The target is the ubiquitin Mut7-C domain-containing protein from Pseudomonadota.

Target sequence: MKITFKLFAGLSEFLPAGAVRNAITLEVPESCSLNDLIDQHRIPRDQVHLVLINGTSRQESERDDPILNGGDAVAMWPPVAGG

Starting binder sequence: GSEAEKLYKEIKKLLEDFEDNMDKLSDKEKEKQVKKISDLVVEFLKVPDPNFSKSIKRELIGKVLSVFHFGGLDDNSEEGKRLFNKIMKKLEQQ

Predicted complex (target, then binder):
Amino acid sequence: MKITFKLFAGLSEFLPAGAVRNAITLEVPESCSLNDLIDQHRIPRDQVHLVLINGTSRQESERDDPILNGGDAVAMWPPVAGG
Amino acid sequence: GSEAEKLYKEIKKLLEDFEDNMDKLSDKEKEKQVKKISDLVVEFLKVPDPNFSKSIKRELIGKVLSVFHFGGLDDNSEEGKRLFNKIMKKLEQQ
């Protein structure tokens, strides 16, 4: 299935080549989870704070669940730096 | 309605208006609307209200940040980073 994967702020450094405006289209298995996306891009899981699927916020407890569908837009932001 | 409900409704109205009209706005007009909406979001997050859970606040903030991105806010600019940090710091205090 195809999804749009977006990484913002400091997370944008984890985007593969071919990303445009903090986004890339990925072909992923239908079983792909949010944590699978995070791990595949070598993002430390504790560096992902806010996650949206199609503008809807998803909790950390949902990140291993099969909640992605074809055409979804997934957006991720890091924790606030310095604190 | 409560103060929080009034702020929530105003934020949603302004965000919808911005999303509908952003292709017609100059960069300067967009920056003005982004600042206006973000200031209201910060004020909303300061008001305790049991009807507005952290989950509802996270959904609003996610929509706000997404619409700002599609309106041309550069997340990696100094202003984009400052805006993100301001909003997210208030969210974490919930």

Nothing here is measured in a lab: the structures are predicted, and each effect is judged from the modelled interface.

Round 1 makes the edit E92R in helix 4 of the binder, and computed binding goes down. The edit reverses a charge, but neither version has a reliable placement on the target, so no contact explains the decline. The starting design remains the parent, the best design so far and the one that receives the next edits.

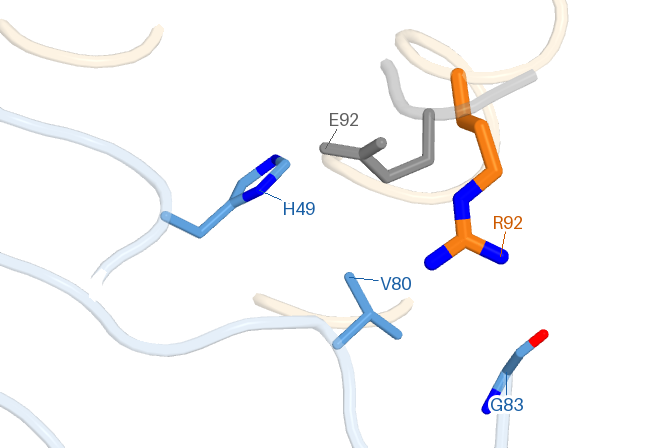
Binder edit E92R, with the old side chain in gray, the new one in orange and target residues H49, V80 and G83 in blue. Each close-up shows one of several predicted models, with close polar atoms joined by dashes; the text counts only contacts that most of the models share.

In round 2, H69D in helix 3 lowers computed binding. A short acid replaces the imidazole ring, and the binder's position stays too uncertain to suggest a cause.

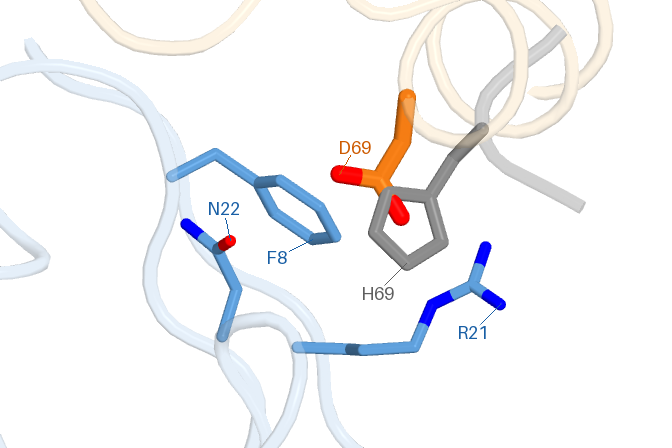
H69D with target residues F8, R21 and N22.

Round 3 pairs G62M in helix 3 with D75L in a loop, and computed binding falls. Both edits add hydrophobic surface without producing a well-defined complex, and their effects cannot be separated.

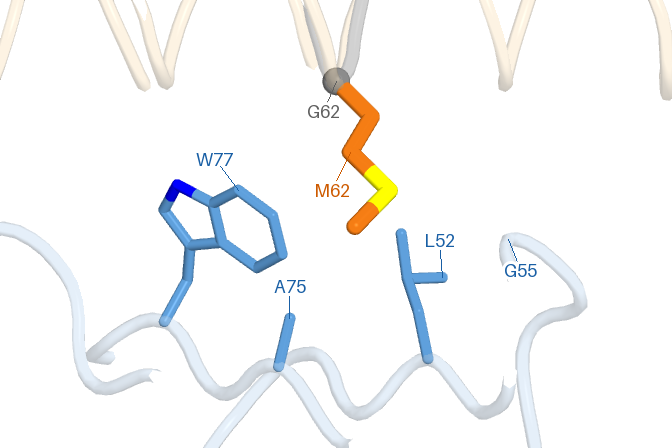
G62M, with the old binder laid onto the new pose, and target residues L52, G55, A75 and W77.

Round 4 combines R58K, L65V and F70I, all in helix 3. Computed binding goes down. Each edit keeps the charge or hydrophobic character in a smaller side chain, but there are no dependable contacts to interpret.

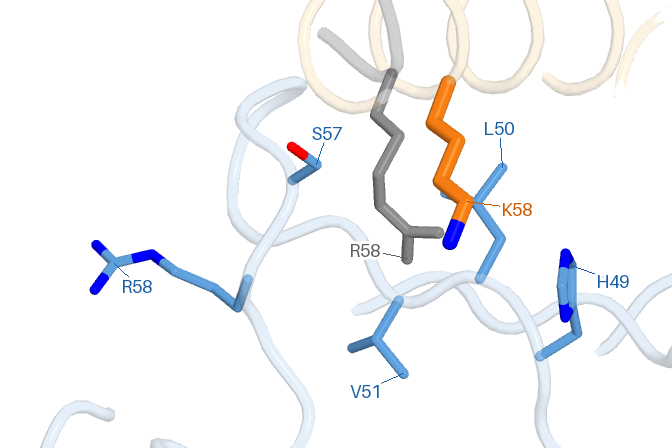
Binder edit R58K with target residues H49, L50, V51 and S57.

With K63M in helix 3, round 5 sends computed binding down. Removing the positive charge leaves the docking unresolved, and the starting design is still the parent.

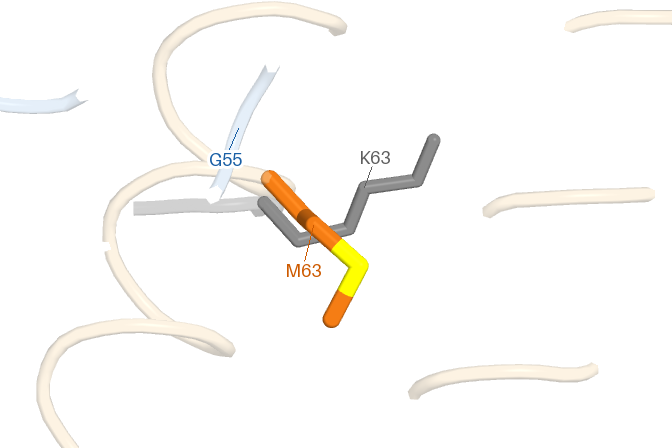
K63M with target residue G55.

Round 6 makes H69S in helix 3, and computed binding goes up sharply. The binder now takes a well-defined position, with S69 resting against target F8. A small, neutral side chain may be easier to seat there in this sequence than either histidine or aspartate, though the parent offers no reliable contacts for comparison. This variant becomes the parent.

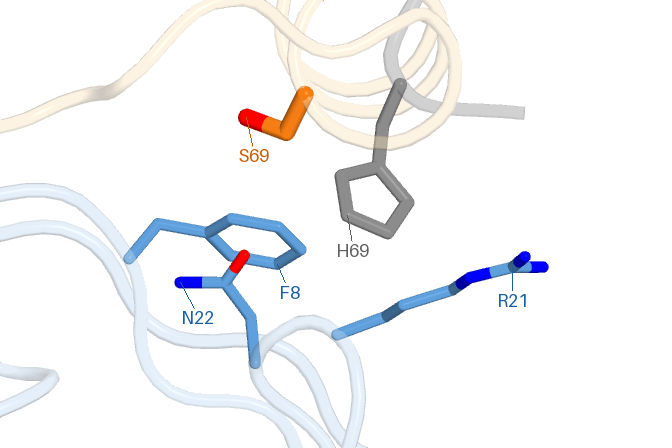
H69S with target residues F8, R21 and N22.

In round 7, S66L in helix 3 comes with F84H in helix 4, and computed binding drops steeply. In the parent, S66 only grazes target F8 and W77, while F84 lies against target W77 and P78. The variant has no reliable placement. A more polar ring at 84 may suit that hydrophobic surface poorly, but the leucine could also contribute.

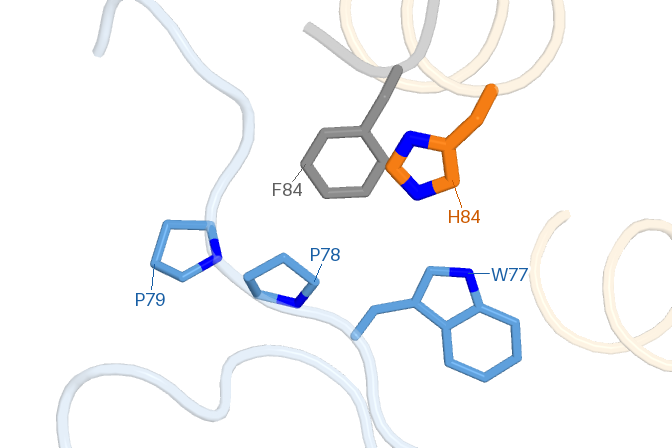
F84H with target residues W77, P78 and P79.

Round 8 tests N85Y in helix 4. Computed binding goes far down. N85 sits against target V80 in the parent, and with tyrosine the complex becomes uncertain, perhaps because the large ring does not fit the space the amide occupies.

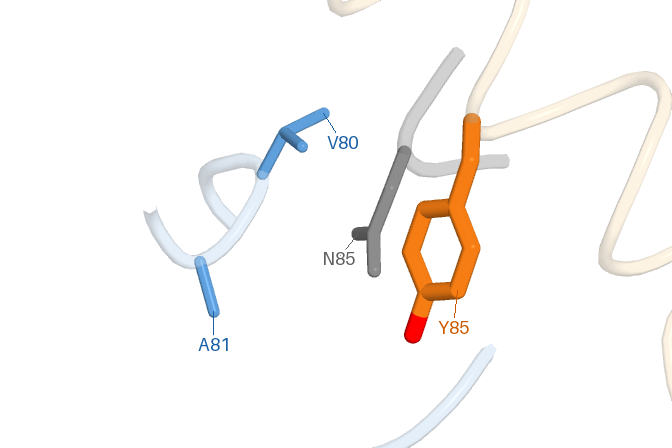
N85Y with target residues V80 and A81.

R58H in helix 3, the edit of round 9, lowers computed binding. The binder's R58 lies along target L50 and forms hydrogen bonds to target S57 and the backbone of target H49. Histidine keeps the L50 contact but makes neither bond. The shorter, stiffer side chain probably cannot reach these polar partners, which suggests that packing is only part of this position's role.

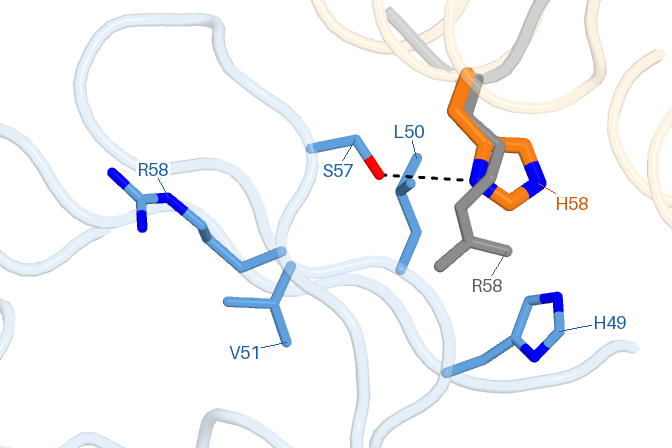
Binder edit R58H with target residues H49, L50, V51 and S57.

Round 10 combines R58H with E59Y and L65F, all in helix 3, and computed binding falls sharply. In the parent, E59 contacts target T56 and S57 and hydrogen-bonds to the S57 backbone, while L65 leans on target W77. The variant no longer docks in a defined way. The loss exceeds that from R58H alone, so one or both of the other aromatic substitutions likely add to it.

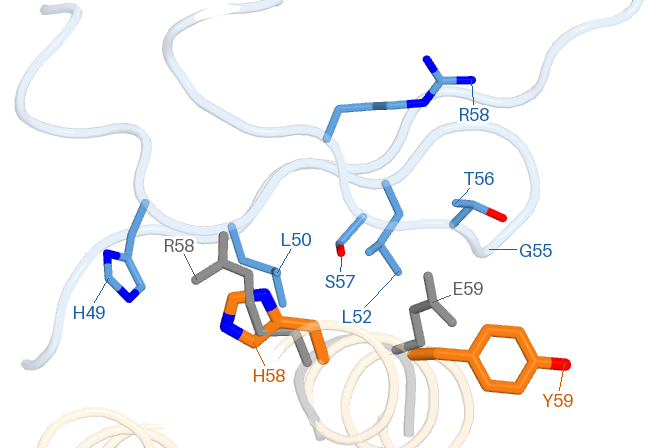
Binder edits R58H and E59Y with target residues H49, L50, T56 and S57.

Round 11 brings G62W and F70D into helix 3, giving a large drop in computed binding. The parent's G62 lightly meets target L50, L52 and W77, and its F70 rests on target R21; the new contacts cannot be trusted. Glycine may allow a close approach of the helix that tryptophan blocks, although neither edit is tested alone.

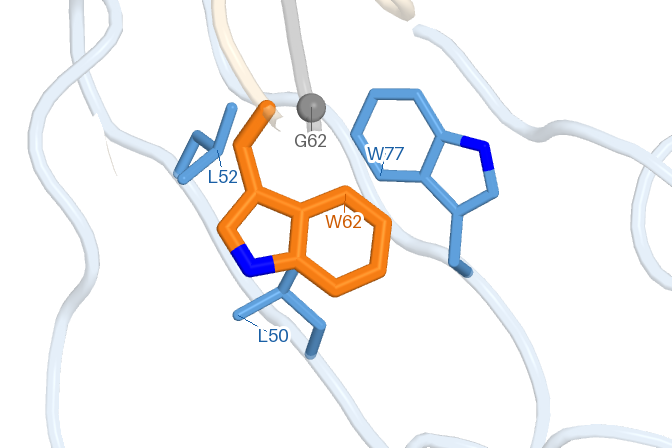
G62W with target residues L50, L52 and W77.

In round 12, F84V in helix 4 takes computed binding far down. The ring that met target W77 and P78 gives way to a short, branched side chain, and the binder's placement becomes uncertain. This single edit suggests that hydrophobicity is not enough here, and that the reach and flat face of phenylalanine matter.

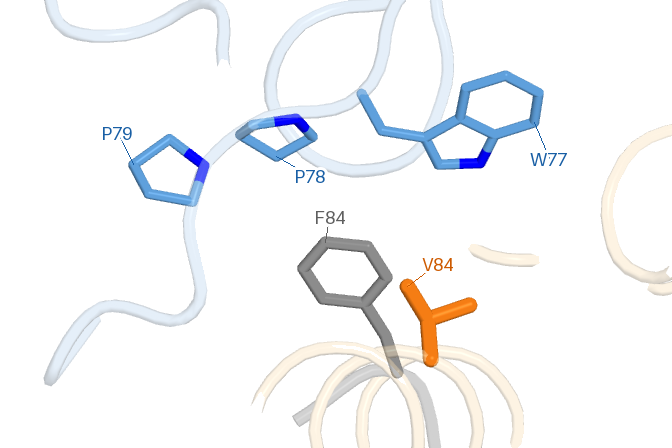
F84V with target residues W77, P78 and P79.

Round 13 joins F70L in helix 3 to M88F in helix 4. Computed binding declines steeply. Before the edits, F70 contacts target R21 and M88 contacts target L50; afterward the complex is poorly defined. A rigid ring may fit beside L50 less well than flexible methionine does, but the loss cannot be assigned to either edit.

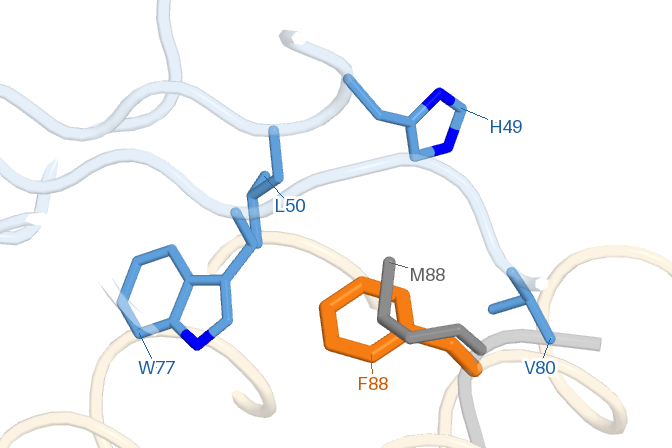
M88F with target residues H49, L50, W77 and V80.

With the loop edit N76T in round 14, computed binding goes down by a wide margin. N76 hydrogen-bonds to target S12 in the parent, whereas the variant has no settled position. Threonine is also polar, but it is shorter and branched, so it may miss that partner or reshape the loop.

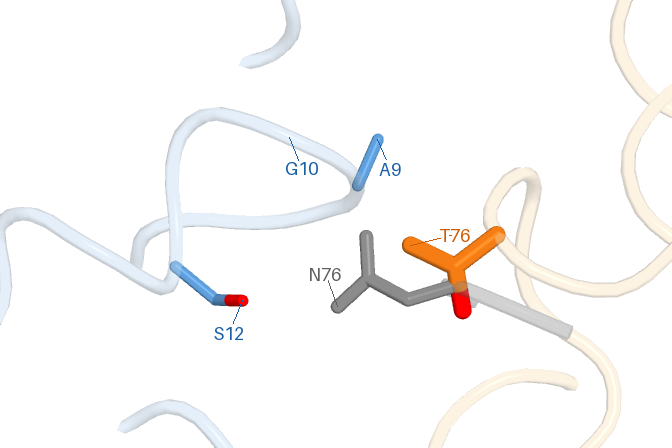
N76T with target residues A9, G10 and S12.

Round 15 makes L65F and F70E in helix 3, and computed binding drops sharply. The edits replace the side chains that meet target W77 and R21, respectively, and no dependable interface remains. Both variants containing L65F fare badly, which hints at limited room beside W77, though each carries other edits.

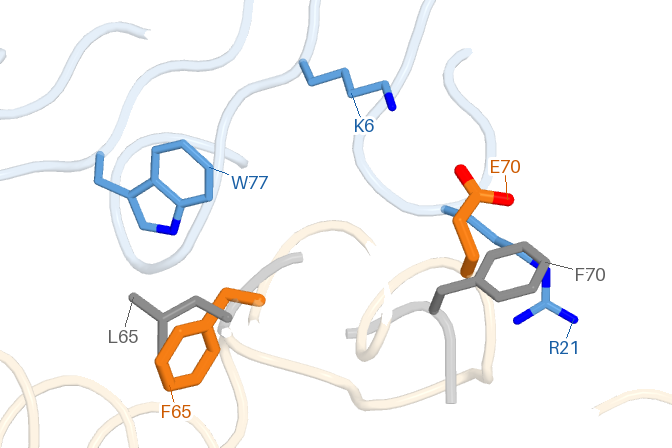
L65F and F70E with target residues K6, R21 and W77.

In round 16, R58V and L65Y in helix 3 accompany E92H in helix 4. Computed binding goes far down. Valine cannot make the side-chain hydrogen bonds of the binder's R58, tyrosine adds bulk where L65 meets target W77, and histidine replaces a glutamate lying against target H49 and V80. With the new arrangement uncertain, any of these could be responsible. The parent still carries only H69S.

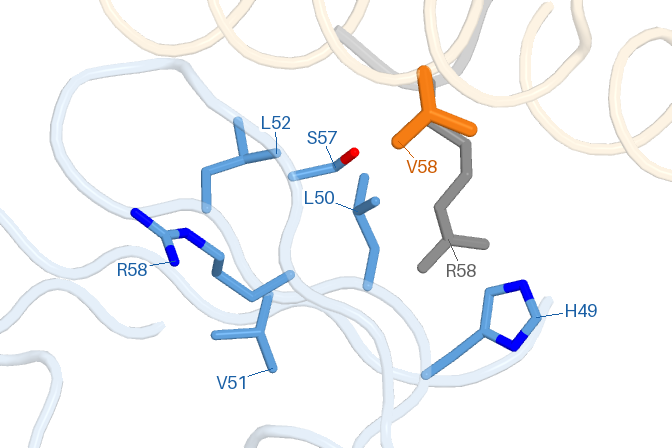
Binder edit R58V with target residues H49, L50, L52 and S57.

Round 17 pairs R58Q with S66E in helix 3, and computed binding goes up strongly. Q58 gives up the hydrogen bond to the target's H49 backbone but, unlike histidine, keeps the one to target S57 along with the L50 contact. Where S66 only brushed target F8 and W77, E66 packs against both and forms a salt bridge with target K6.

Elsewhere, the binder's S69 gains a hydrogen bond to target N22, and its K89 meets target V80. Glutamate plausibly suits position 66 because its methylene groups cover the aromatic residues while its charged tip reaches the lysine, but neither edit is isolated. Both are carried into the new parent.

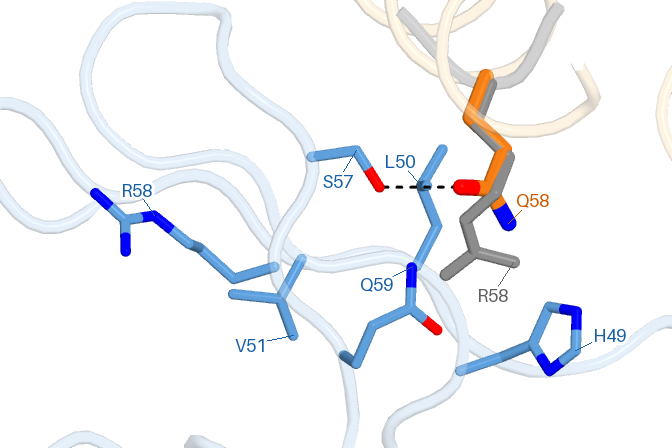
Binder edit R58Q with target residues H49, L50, S57 and Q59.

Round 18 combines V34R in helix 2 with S69H and F70E in helix 3. Computed binding goes up, and all three edits are kept. Position 34 makes no consistent target contact before or after. H69 retains serine's contact with target F8 and hydrogen bond to N22, and it adds packing against target R21 and N22 and a hydrogen bond to the R21 backbone. E70 only skims R21, where F70 rested on it, and no salt bridge appears. The binder's Q58 also gains a hydrogen bond to target Q59, while its K89 loses contact with target V80.

S69H restores the residue whose removal raised computed binding in round 6, so histidine is not simply too large for the site. Its value probably depends on neighbours such as E66 and E70, although the gain cannot be credited to any one edit.

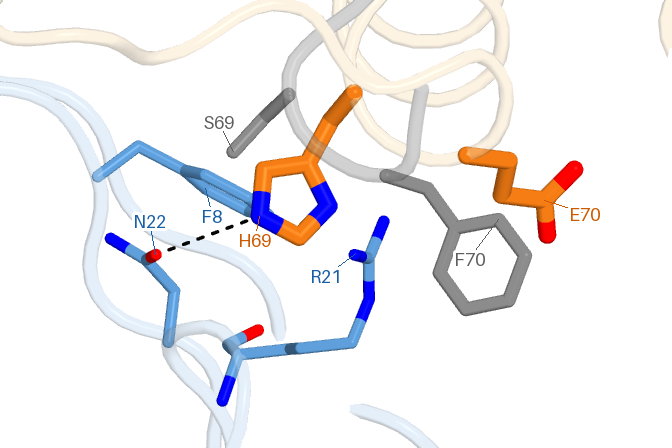
S69H and F70E with target residues F8, R21 and N22.

The round 18 variant is the best design overall, with a confidently modelled interface and computed binding far above that of the start. Its net edits are V34R, R58Q, S66E and F70E.

Final binder sequence: GSEAEKLYKEIKKLLEDFEDNMDKLSDKEKEKQRKKISDLVVEFLKVPDPNFSKSIKQELIGKVLEVFHEGGLDDNSEEGKRLFNKIMKKLEQQ

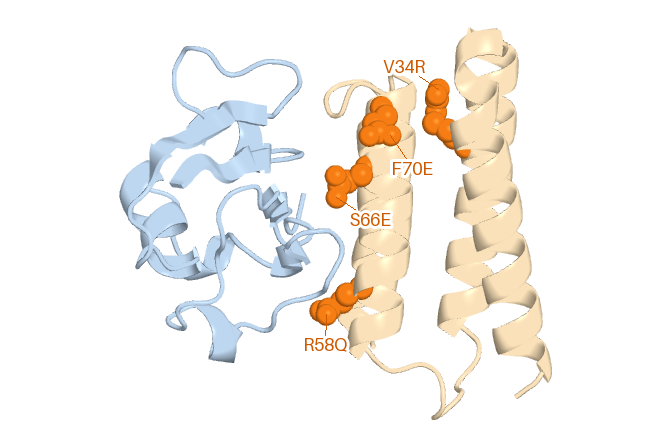
The whole final complex, with the target in pale blue, the binder in pale orange and the side chains that differ from the start as orange spheres.

Against this target, the predictions favor an interface carried by binder helices 3 and 4. On helix 3, they favor side chains that both pack and make polar bonds: Q58 at target L50, S57 and Q59; E59 at target T56 and S57; and E66 across target F8 and W77, paired with K6. In that setting, and alongside E70, H69 engages target F8, R21 and N22, whereas serine is preferred in the starting sequence.

Hydrophobic contact comes from a mid-sized aliphatic L65 on target W77, an aromatic F84 on target A9, W77 and P78, and a flexible M88 on target L50. A compact N85 meets target V80, while E92 lies against target H49, P79 and V80 and hydrogen-bonds to the V80 backbone. In the binder's loop, D75 bonds to the backbone of target A9, and asparagine is favored over threonine at 76.

The clearest things to avoid, from single edits, are histidine at 58, threonine at 76, valine at 84 and tyrosine at 85, along with K63M, H69D and E92R in the starting sequence. More tentatively, since they appear only in combinations, the predictions also disfavor aromatic rings at binder positions 59, 62, 65 and 88.